Edits to a minibinder against a DUF4202 domain-containing protein

The target is a DUF4202 domain-containing protein from Desulfobulbaceae.

Target sequence: MNTGRWLPLVDRFVAEAFADDDSGLNLRHLRRTLHWLLELDPGADEALQIAALAHDLQRAFRDDEPAARDGFLDPVFLDHHQERGGVIVADFLRREGADAALAERVRTLISRHEEGGTDEQNLLRDADSVSFFENNCDYFLRVLAAKEGPATVRAKFAWMFERIGSEPARRIARPWYEAALARLNGLETNR

Starting binder sequence: KTYVKRQYLRMKRQAEGGSEKEKELFEQAEAVFKKYEATEDPEKKKELRKEFMELLYEMPGYF

Co-folded model of the target and the binder:
């Protein structure tokens, strides 16, 4: 883990924000996204590391979330999630005394972490997808496929994999994605 | 505002425009949340939080 001045404080903030989520899935995902970011780019600076570690923080602050009806990929949700997550982290950094440039850089990185845009936003998006297949995909298969339907889960998996832009990240995630599809096909065959 | 309270407010808003299943999930979650808020015993409060979180995981859009 990078030992920069602000990264340890952000890790504590994220851990505290999700402390009441006994599953541990959100916190694990965020820490593994940082891990994959550094595997893909060992030279990533502290701002980018903070963005990876905190990109899903909106999921702990959902009380102002708009209604969204189109499932996991609803663009109203995704836009809010990205923008709000960036604001939350930037506000935390400012409260802790970080300069405005660091806070604004982190806000901007998180604001497009689902879809990408700049090279750094694309790297963050790719690391996010790798962590999803490593850590979250199993829950979708064990639980959400029955509740939401296999087609809805398949669409989420396809979106998460197809958005990966770099070949190194695709190479890491591909075996997990293919195994997940095989499990999902087994579920549809039995139902 | 706590994590549990924020999730309760999200579930409430989602149920207001939601399916019959979403409304039934929220009714169950609301009952648990009210006990959670009223409980001061730390061990009982932890158990109620776990019960609430199980209902939250079933609500569409949590993940």
């Amino acid at each position: 883990m990078n030992t920069g001045r602000w990264l340890p404080l952000v890790d504590r903030f994220v851990a505290e924000a999700f402390a009441d989520d006994d599953s541990g899935l959100n916190l694990r995902h965020l820490r593994r996204t940082l891990h994959w970011l550094l595997e893909l780019d060992p030279g990533a600076d502290e701002a980018l590391q903070i963005a990876a570690l905190a990109h899903d923080l909106q999921r702990a602050f959902r009380d102002d979330e708009p209604a969204a009806r189109d499932g996991f990929l609803d663009p109203v949700f995704l836009d809010h999630h990205q923008e709000r997550g960036g604001v939350i982290v930037a506000d935390f950094l400012r409260r802790e005394g970080a300069d405005a440039a660091l806070a604004e850089r982190v806000r901007t990185l998180i604001s497009r972490h689902e879809e990408g845009g700049t090279d750094e936003q694309n790297l963050l998006r790719d690391a996010d997808s790798v962590s999803f297949f490593e850590n979250n995909c199993d829950y979708f298969l064990r639980v959400l496929a029955a509740k939401e339907g296999p087609a809805t889960v398949r669409a989420k998996f396809a979106w998460m994999f197809e958005r990966i832009g770099s070949e190194p990240a695709r190479r890491i995630a591909r075996p997990w994605y293919e195994a997940a599809l095989a499990r999902l096909n087994g579920l549809e065959t039995n139902r | 505002k706590t994590y549990v309270k924020r999730q309760y407010l999200r579930m409430k808003r989602q149920a207001e425009g939601g399916s019959e299943k979403e409304k039934e999930l929220f009714e169950q979650a609301e009952a648990v949340f009210k006990k959670y808020e009223a409980t001061e015993d730390p061990e009982k409060k932890k158990e109620l939080r776990k019960e609430f979180m199980e209902l939250l995981y079933e609500m569409p859009g949590y993940f």

All structures and binding effects described here are computed, and only experiments could confirm them.

The first candidate makes the edit Val4→Ala in the starting binder, which serves as the template until a better design replaces it. Val4, in the first helix, only grazes target Asp20. The result is a predicted gain. Ala4 packs against Asp20, binder Thr2 gains a hydrogen bond to the same residue, and binder Tyr3 and Arg6 reach target Ala17, although Arg6 and Leu9 let go of target Asp63. The smaller side chain probably lets this end of the helix settle closer. Ala4 is carried forward.

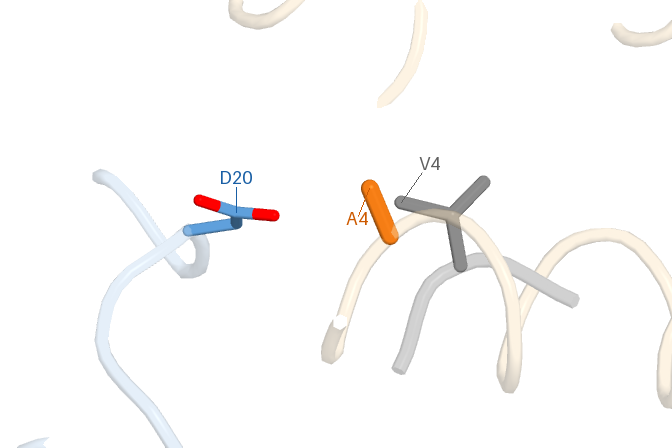
Val4→Ala beside target Asp20, with the old side chain in gray, the new one in orange and target residues in blue. These views use one predicted model apiece and draw its polar contacts as dashes; the description keeps to bonds found in a majority of the models.

Gln7→Val replaces a first-helix glutamine that hydrogen-bonds to the backbone of target Arg59. This candidate is expected to be a much weaker binder. Valine finds no lasting partner, and the binder shifts, gaining contacts near its C-terminus while Thr2 and Ala4 lose target Asp20. The glutamine amide likely holds the helix in register, which a short nonpolar side chain cannot do.

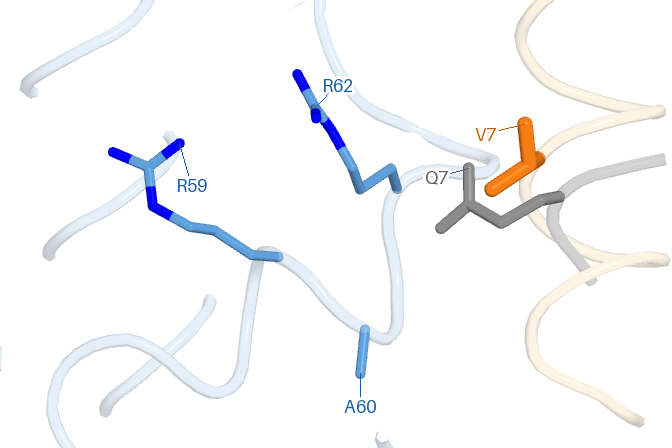
Gln7→Val with target Arg59, Ala60 and Arg62.

In the same helix, Arg6→Lys alters a residue that hydrogen-bonds to the backbones of target Ala17 and Ala60 and rests against Phe61. The edit is predicted to be severely damaging, and the binder can no longer be placed reliably. Lysine keeps the charge, so the position probably depends on the broad guanidinium group, which can bridge separate backbone carbonyls.

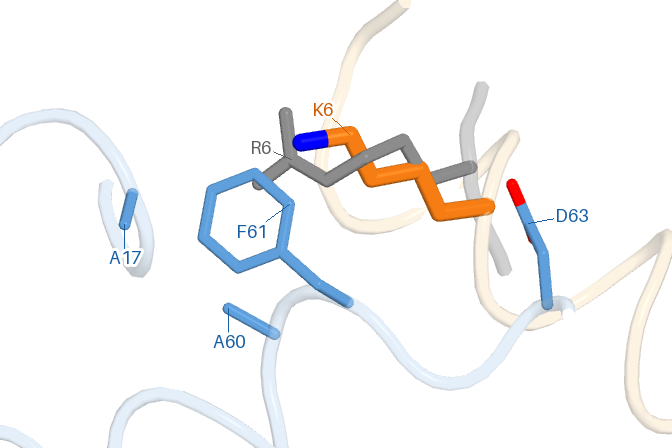
Arg6→Lys with target Ala17, Ala60, Phe61 and Asp63.

Phe63→Leu changes the binder's C-terminal residue, whose ring lies against target Tyr139 and Leu144 while its backbone bonds to Arg59 and Arg69. A large predicted loss follows, with no well-defined binding mode. Leucine is also hydrophobic, but may lack the reach and flat surface needed to seat the tail on this patch.

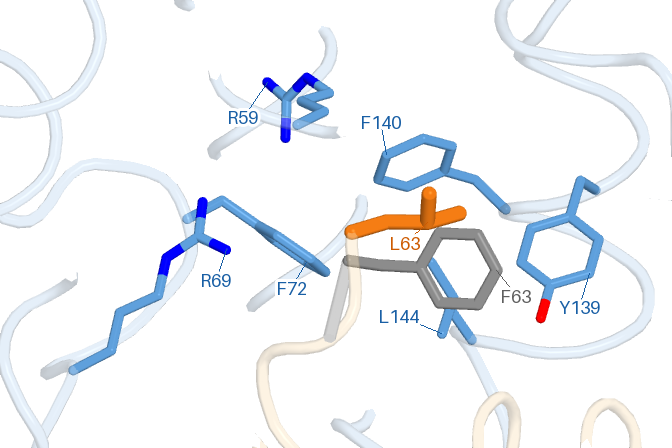
Phe63→Leu with target Arg59, Arg69, Phe72, Tyr139, Phe140 and Leu144.

Glu58→Met, in the third helix, replaces the salt-bridge partner of target Lys147. The edit is expected to hurt. Binder Met58 and Met59 both hydrogen-bond to Lys147 through their backbones, but these bonds apparently do not make up for the missing charge pair.

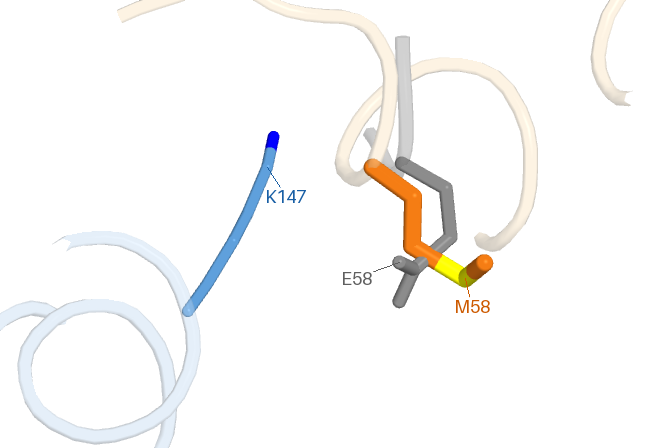
Glu58→Met beside target Lys147.

Tyr3→Glu changes a first-helix residue nestled among target Ala17, Phe18, Asp20, Asp21 and Ala60. By the model, this candidate is far less likely to bind, and no dependable complex emerges. Glutamate gives up the ring's packing surface and is probably also repelled by the two aspartates.

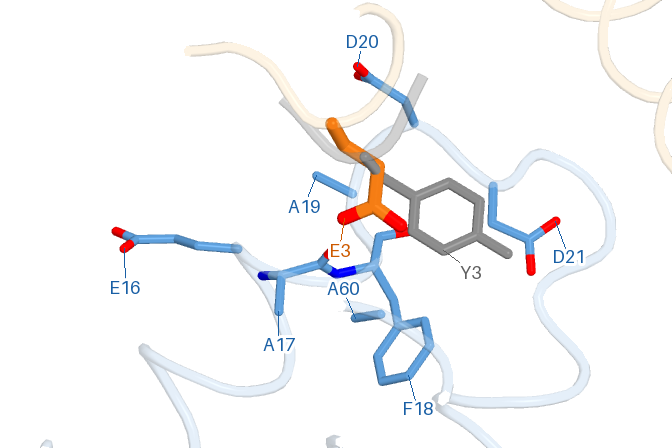
Tyr3→Glu laid onto the template's pose, with target Glu16 through Asp21 and Ala60.

Tyr3→Val puts a small hydrophobic side chain at the same site. It is expected to hurt badly, leaving the binder's position uncertain. Since valine is uncharged, repulsion alone cannot account for both results, and the likelier common cause is removal of the large aromatic ring.

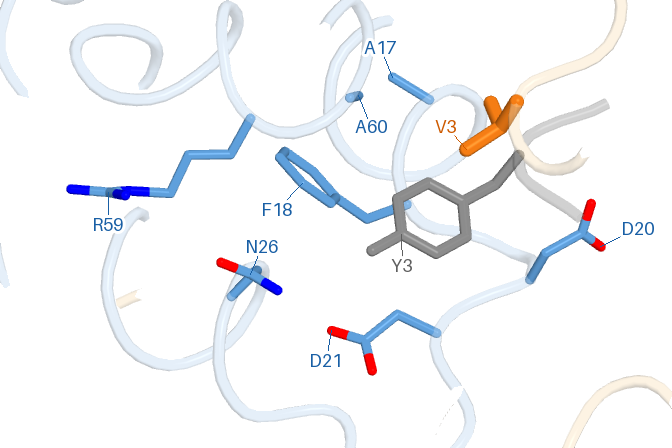
Tyr3→Val with target Ala17, Phe18, Asp20, Asp21, Asn26, Arg59 and Ala60.

Arg49→Met alters a third-helix arginine that forms salt bridges with target Asp20 and Asp22, and also packs against Asp20 and bonds to its backbone. The predicted loss is large, with no convincing docked arrangement. Methionine has much of arginine's length but none of its charge, suggesting that this acidic loop needs a positive partner.

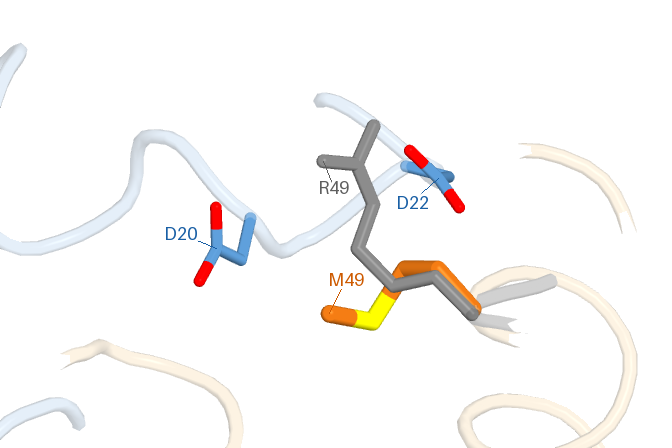
Arg49→Met laid onto the template's pose, with target Asp20 and Asp22.

Glu58→Ser places a short polar residue where the template has its salt bridge to target Lys147. A much weaker binder is expected. Serine still touches and hydrogen-bonds to Lys147, but the charge pair is gone, as is the salt bridge between binder Arg49 and target Asp20. Both edits at position 58 point to a need for negative charge, and the disturbance at Asp20 may explain why serine fares worse than methionine.

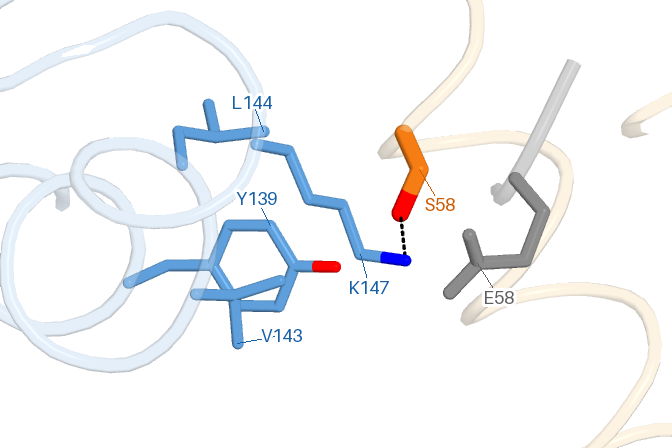
Glu58→Ser with target Tyr139, Val143, Leu144 and Lys147.

Arg10→Ile changes a first-helix residue in mixed surroundings: it forms a salt bridge with target Glu65 but lies against the like-charged target Arg62. The outcome is a predicted loss. Isoleucine keeps the packing on Arg62 without engaging Glu65, and despite some new contacts elsewhere, binder Gln7 and Met53 lose theirs. Relief of repulsion seems not to repay these losses.

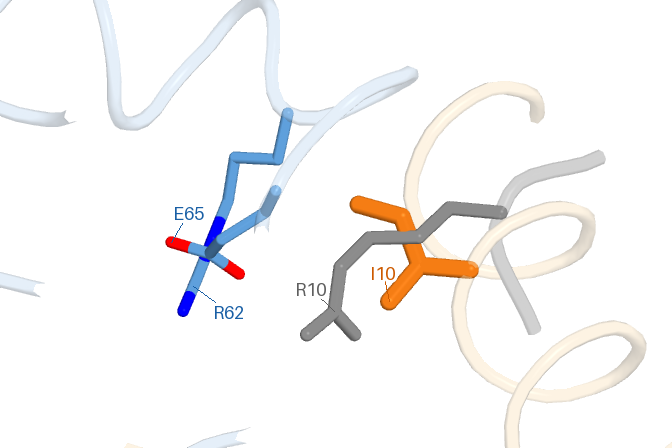
Arg10→Ile with target Arg62 and Glu65.

Farther along that helix, Arg13→His replaces a side chain that bonds to the backbones of target Arg62 and Asp63. The edit is predicted to be tolerated, with essentially no change. Histidine makes no persistent target contact, so those bonds appear dispensable. The template keeps Arg13.

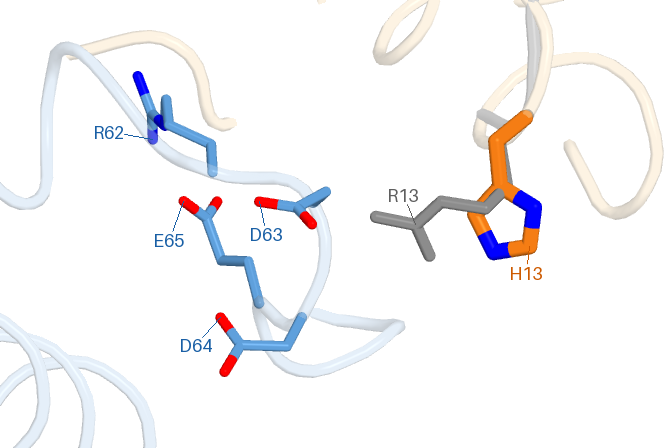
Arg13→His with target Arg62, Asp63, Asp64 and Glu65.

Glu30→Asp shortens an acidic side chain in the second helix that has no regular contact with the target. This edit is predicted to be advantageous. Aspartate does not engage the target either, so the contacts do not explain the gain. Asp30 joins Ala4 in the template.

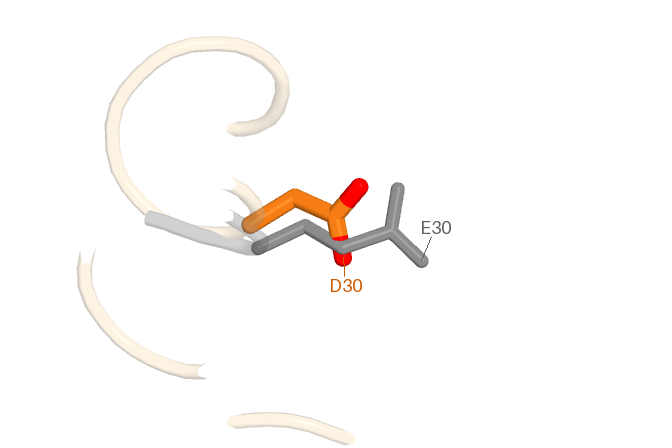
Glu30→Asp, with no target residue near enough to be drawn.

Phe63→Tyr adds a hydroxyl to the terminal ring that sits on target Tyr139 and Leu144. The candidate is about as likely to bind as the template, by the model. Tyrosine keeps the backbone bond to target Arg59 but packs instead against Arg69, Gly71, Phe72 and Glu148. Set beside the leucine result, this suggests that an aromatic ring matters more than its exact resting place. Phe63 stays.

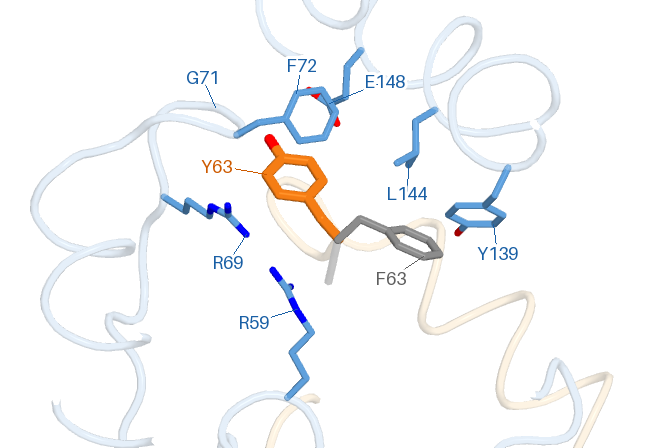
Phe63→Tyr with target Arg59, Arg69, Gly71, Phe72, Tyr139, Leu144 and Glu148.

Gln7→Asp puts a shorter, acidic group in place of the amide that bonds to the backbone of target Arg59. It is predicted to be highly damaging. Aspartate holds no stable contact, and the binder moves, pulling its Thr2 off target Asp20 and its Tyr3 off target Phe18 and Asp21. Like valine, aspartate cannot donate a side-chain hydrogen bond to a carbonyl, which plausibly explains both losses.

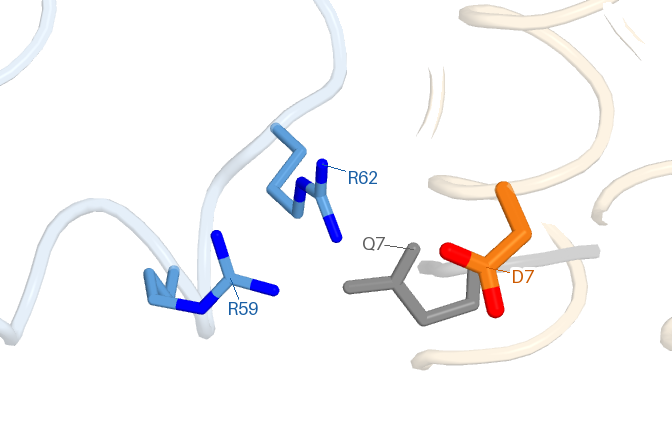
Gln7→Asp with target Arg59 and Arg62.

Thr2→His, just ahead of the first helix, replaces a residue that hydrogen-bonds to target Asp20. The model makes this candidate much less likely to bind. Histidine only brushes Asp20, probably because its bulkier ring cannot put a donor where the small threonine hydroxyl sits.

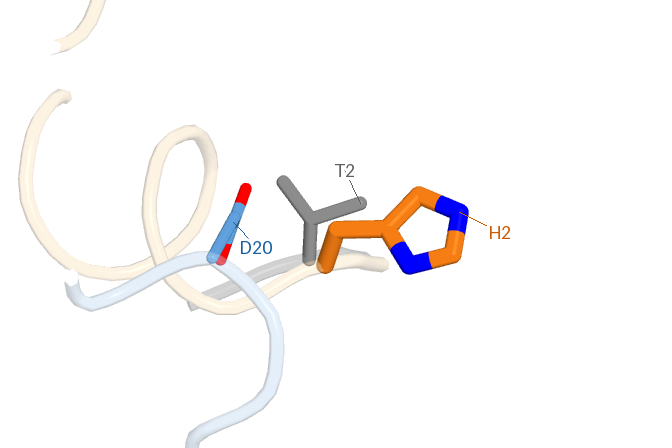
Thr2→His beside target Asp20.

Tyr36→Lys changes a second-helix residue in marginal contact with target Asp20. The edit is expected neither to help nor to hurt. Lysine forms no lasting contact, while a few contacts elsewhere along the acidic loop rearrange. The position seems too peripheral for the added charge to count, and the edit is not kept.

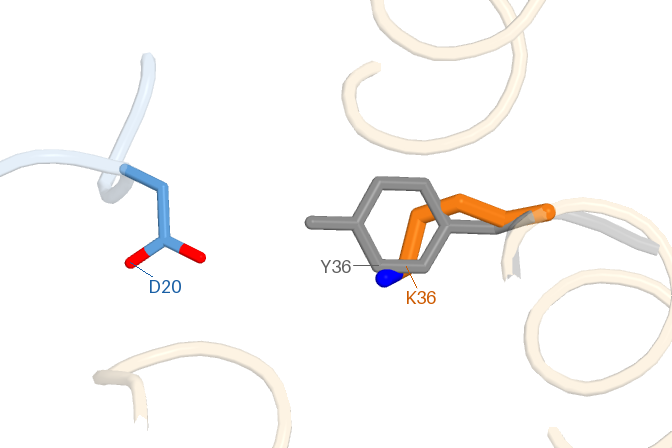
Tyr36→Lys with target Asp20.

Arg10→Trp brings a large aromatic side chain to the position that lies against target Arg62 and pairs with Glu65. The candidate is expected to be a stronger binder. Tryptophan packs against both residues and hydrogen-bonds to Glu65, although binder Arg49, Lys50 and Phe63 give up some contact. The neutral indole probably removes the repulsion from Arg62 while, unlike isoleucine, still offering Glu65 a donor. Trp10 is carried forward.

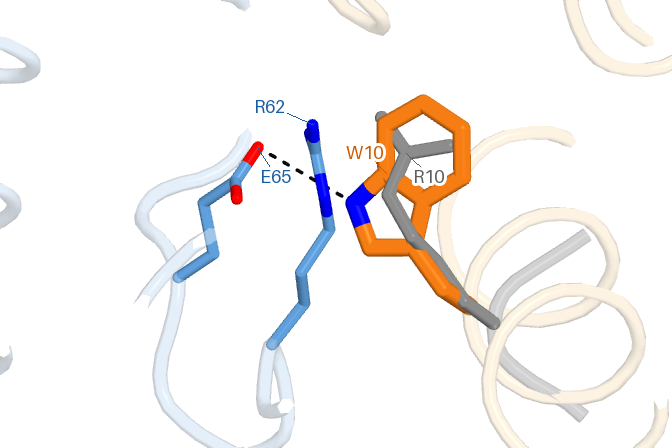
Arg10→Trp with target Arg62 and Glu65.

The best design overall is Val4→Ala + Arg10→Trp + Glu30→Asp, a large predicted gain over the starting binder, with a confidently modelled interface.

Final binder sequence: KTYAKRQYLWMKRQAEGGSEKEKELFEQADAVFKKYEATEDPEKKKELRKEFMELLYEMPGYF

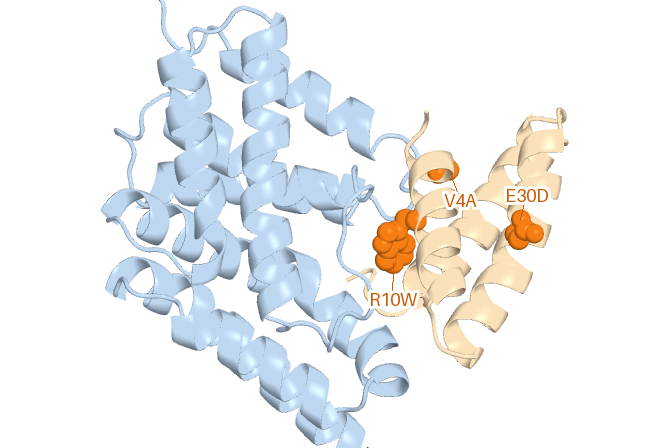
The whole final complex, with the target in pale blue, the binder in pale orange and the side chains of Ala4, Trp10 and Asp30 as orange spheres.

The predictions favor a binder that meets the target's acidic Asp20–Asp22 loop with a small hydrogen-bond donor at position 2, a large aromatic ring at 3, a small side chain at 4 and a positive arginine at 49. Along target Arg59–Glu65, they favor arginine at 6 and glutamine at 7 to bond to the backbone, and tryptophan at 10 to combine packing with a bond to Glu65. Near target Tyr139, Leu144 and Lys147, the preferred binder residues are an acidic glutamate at 58 and phenylalanine or tyrosine at 63. Binder Met53, Tyr57, Gly61 and Tyr62 also make contacts, but their importance is untested. Positions 13 and 36 tolerate the edits tried, and aspartate is favored at 30 for no evident reason.

The edits to avoid, by these predictions, are those that strip the rings from binder positions 3 and 63, neutralize the charges at 49 and 58, or disturb the donors at 2, 6 and 7, even by a swap as conservative as arginine to lysine.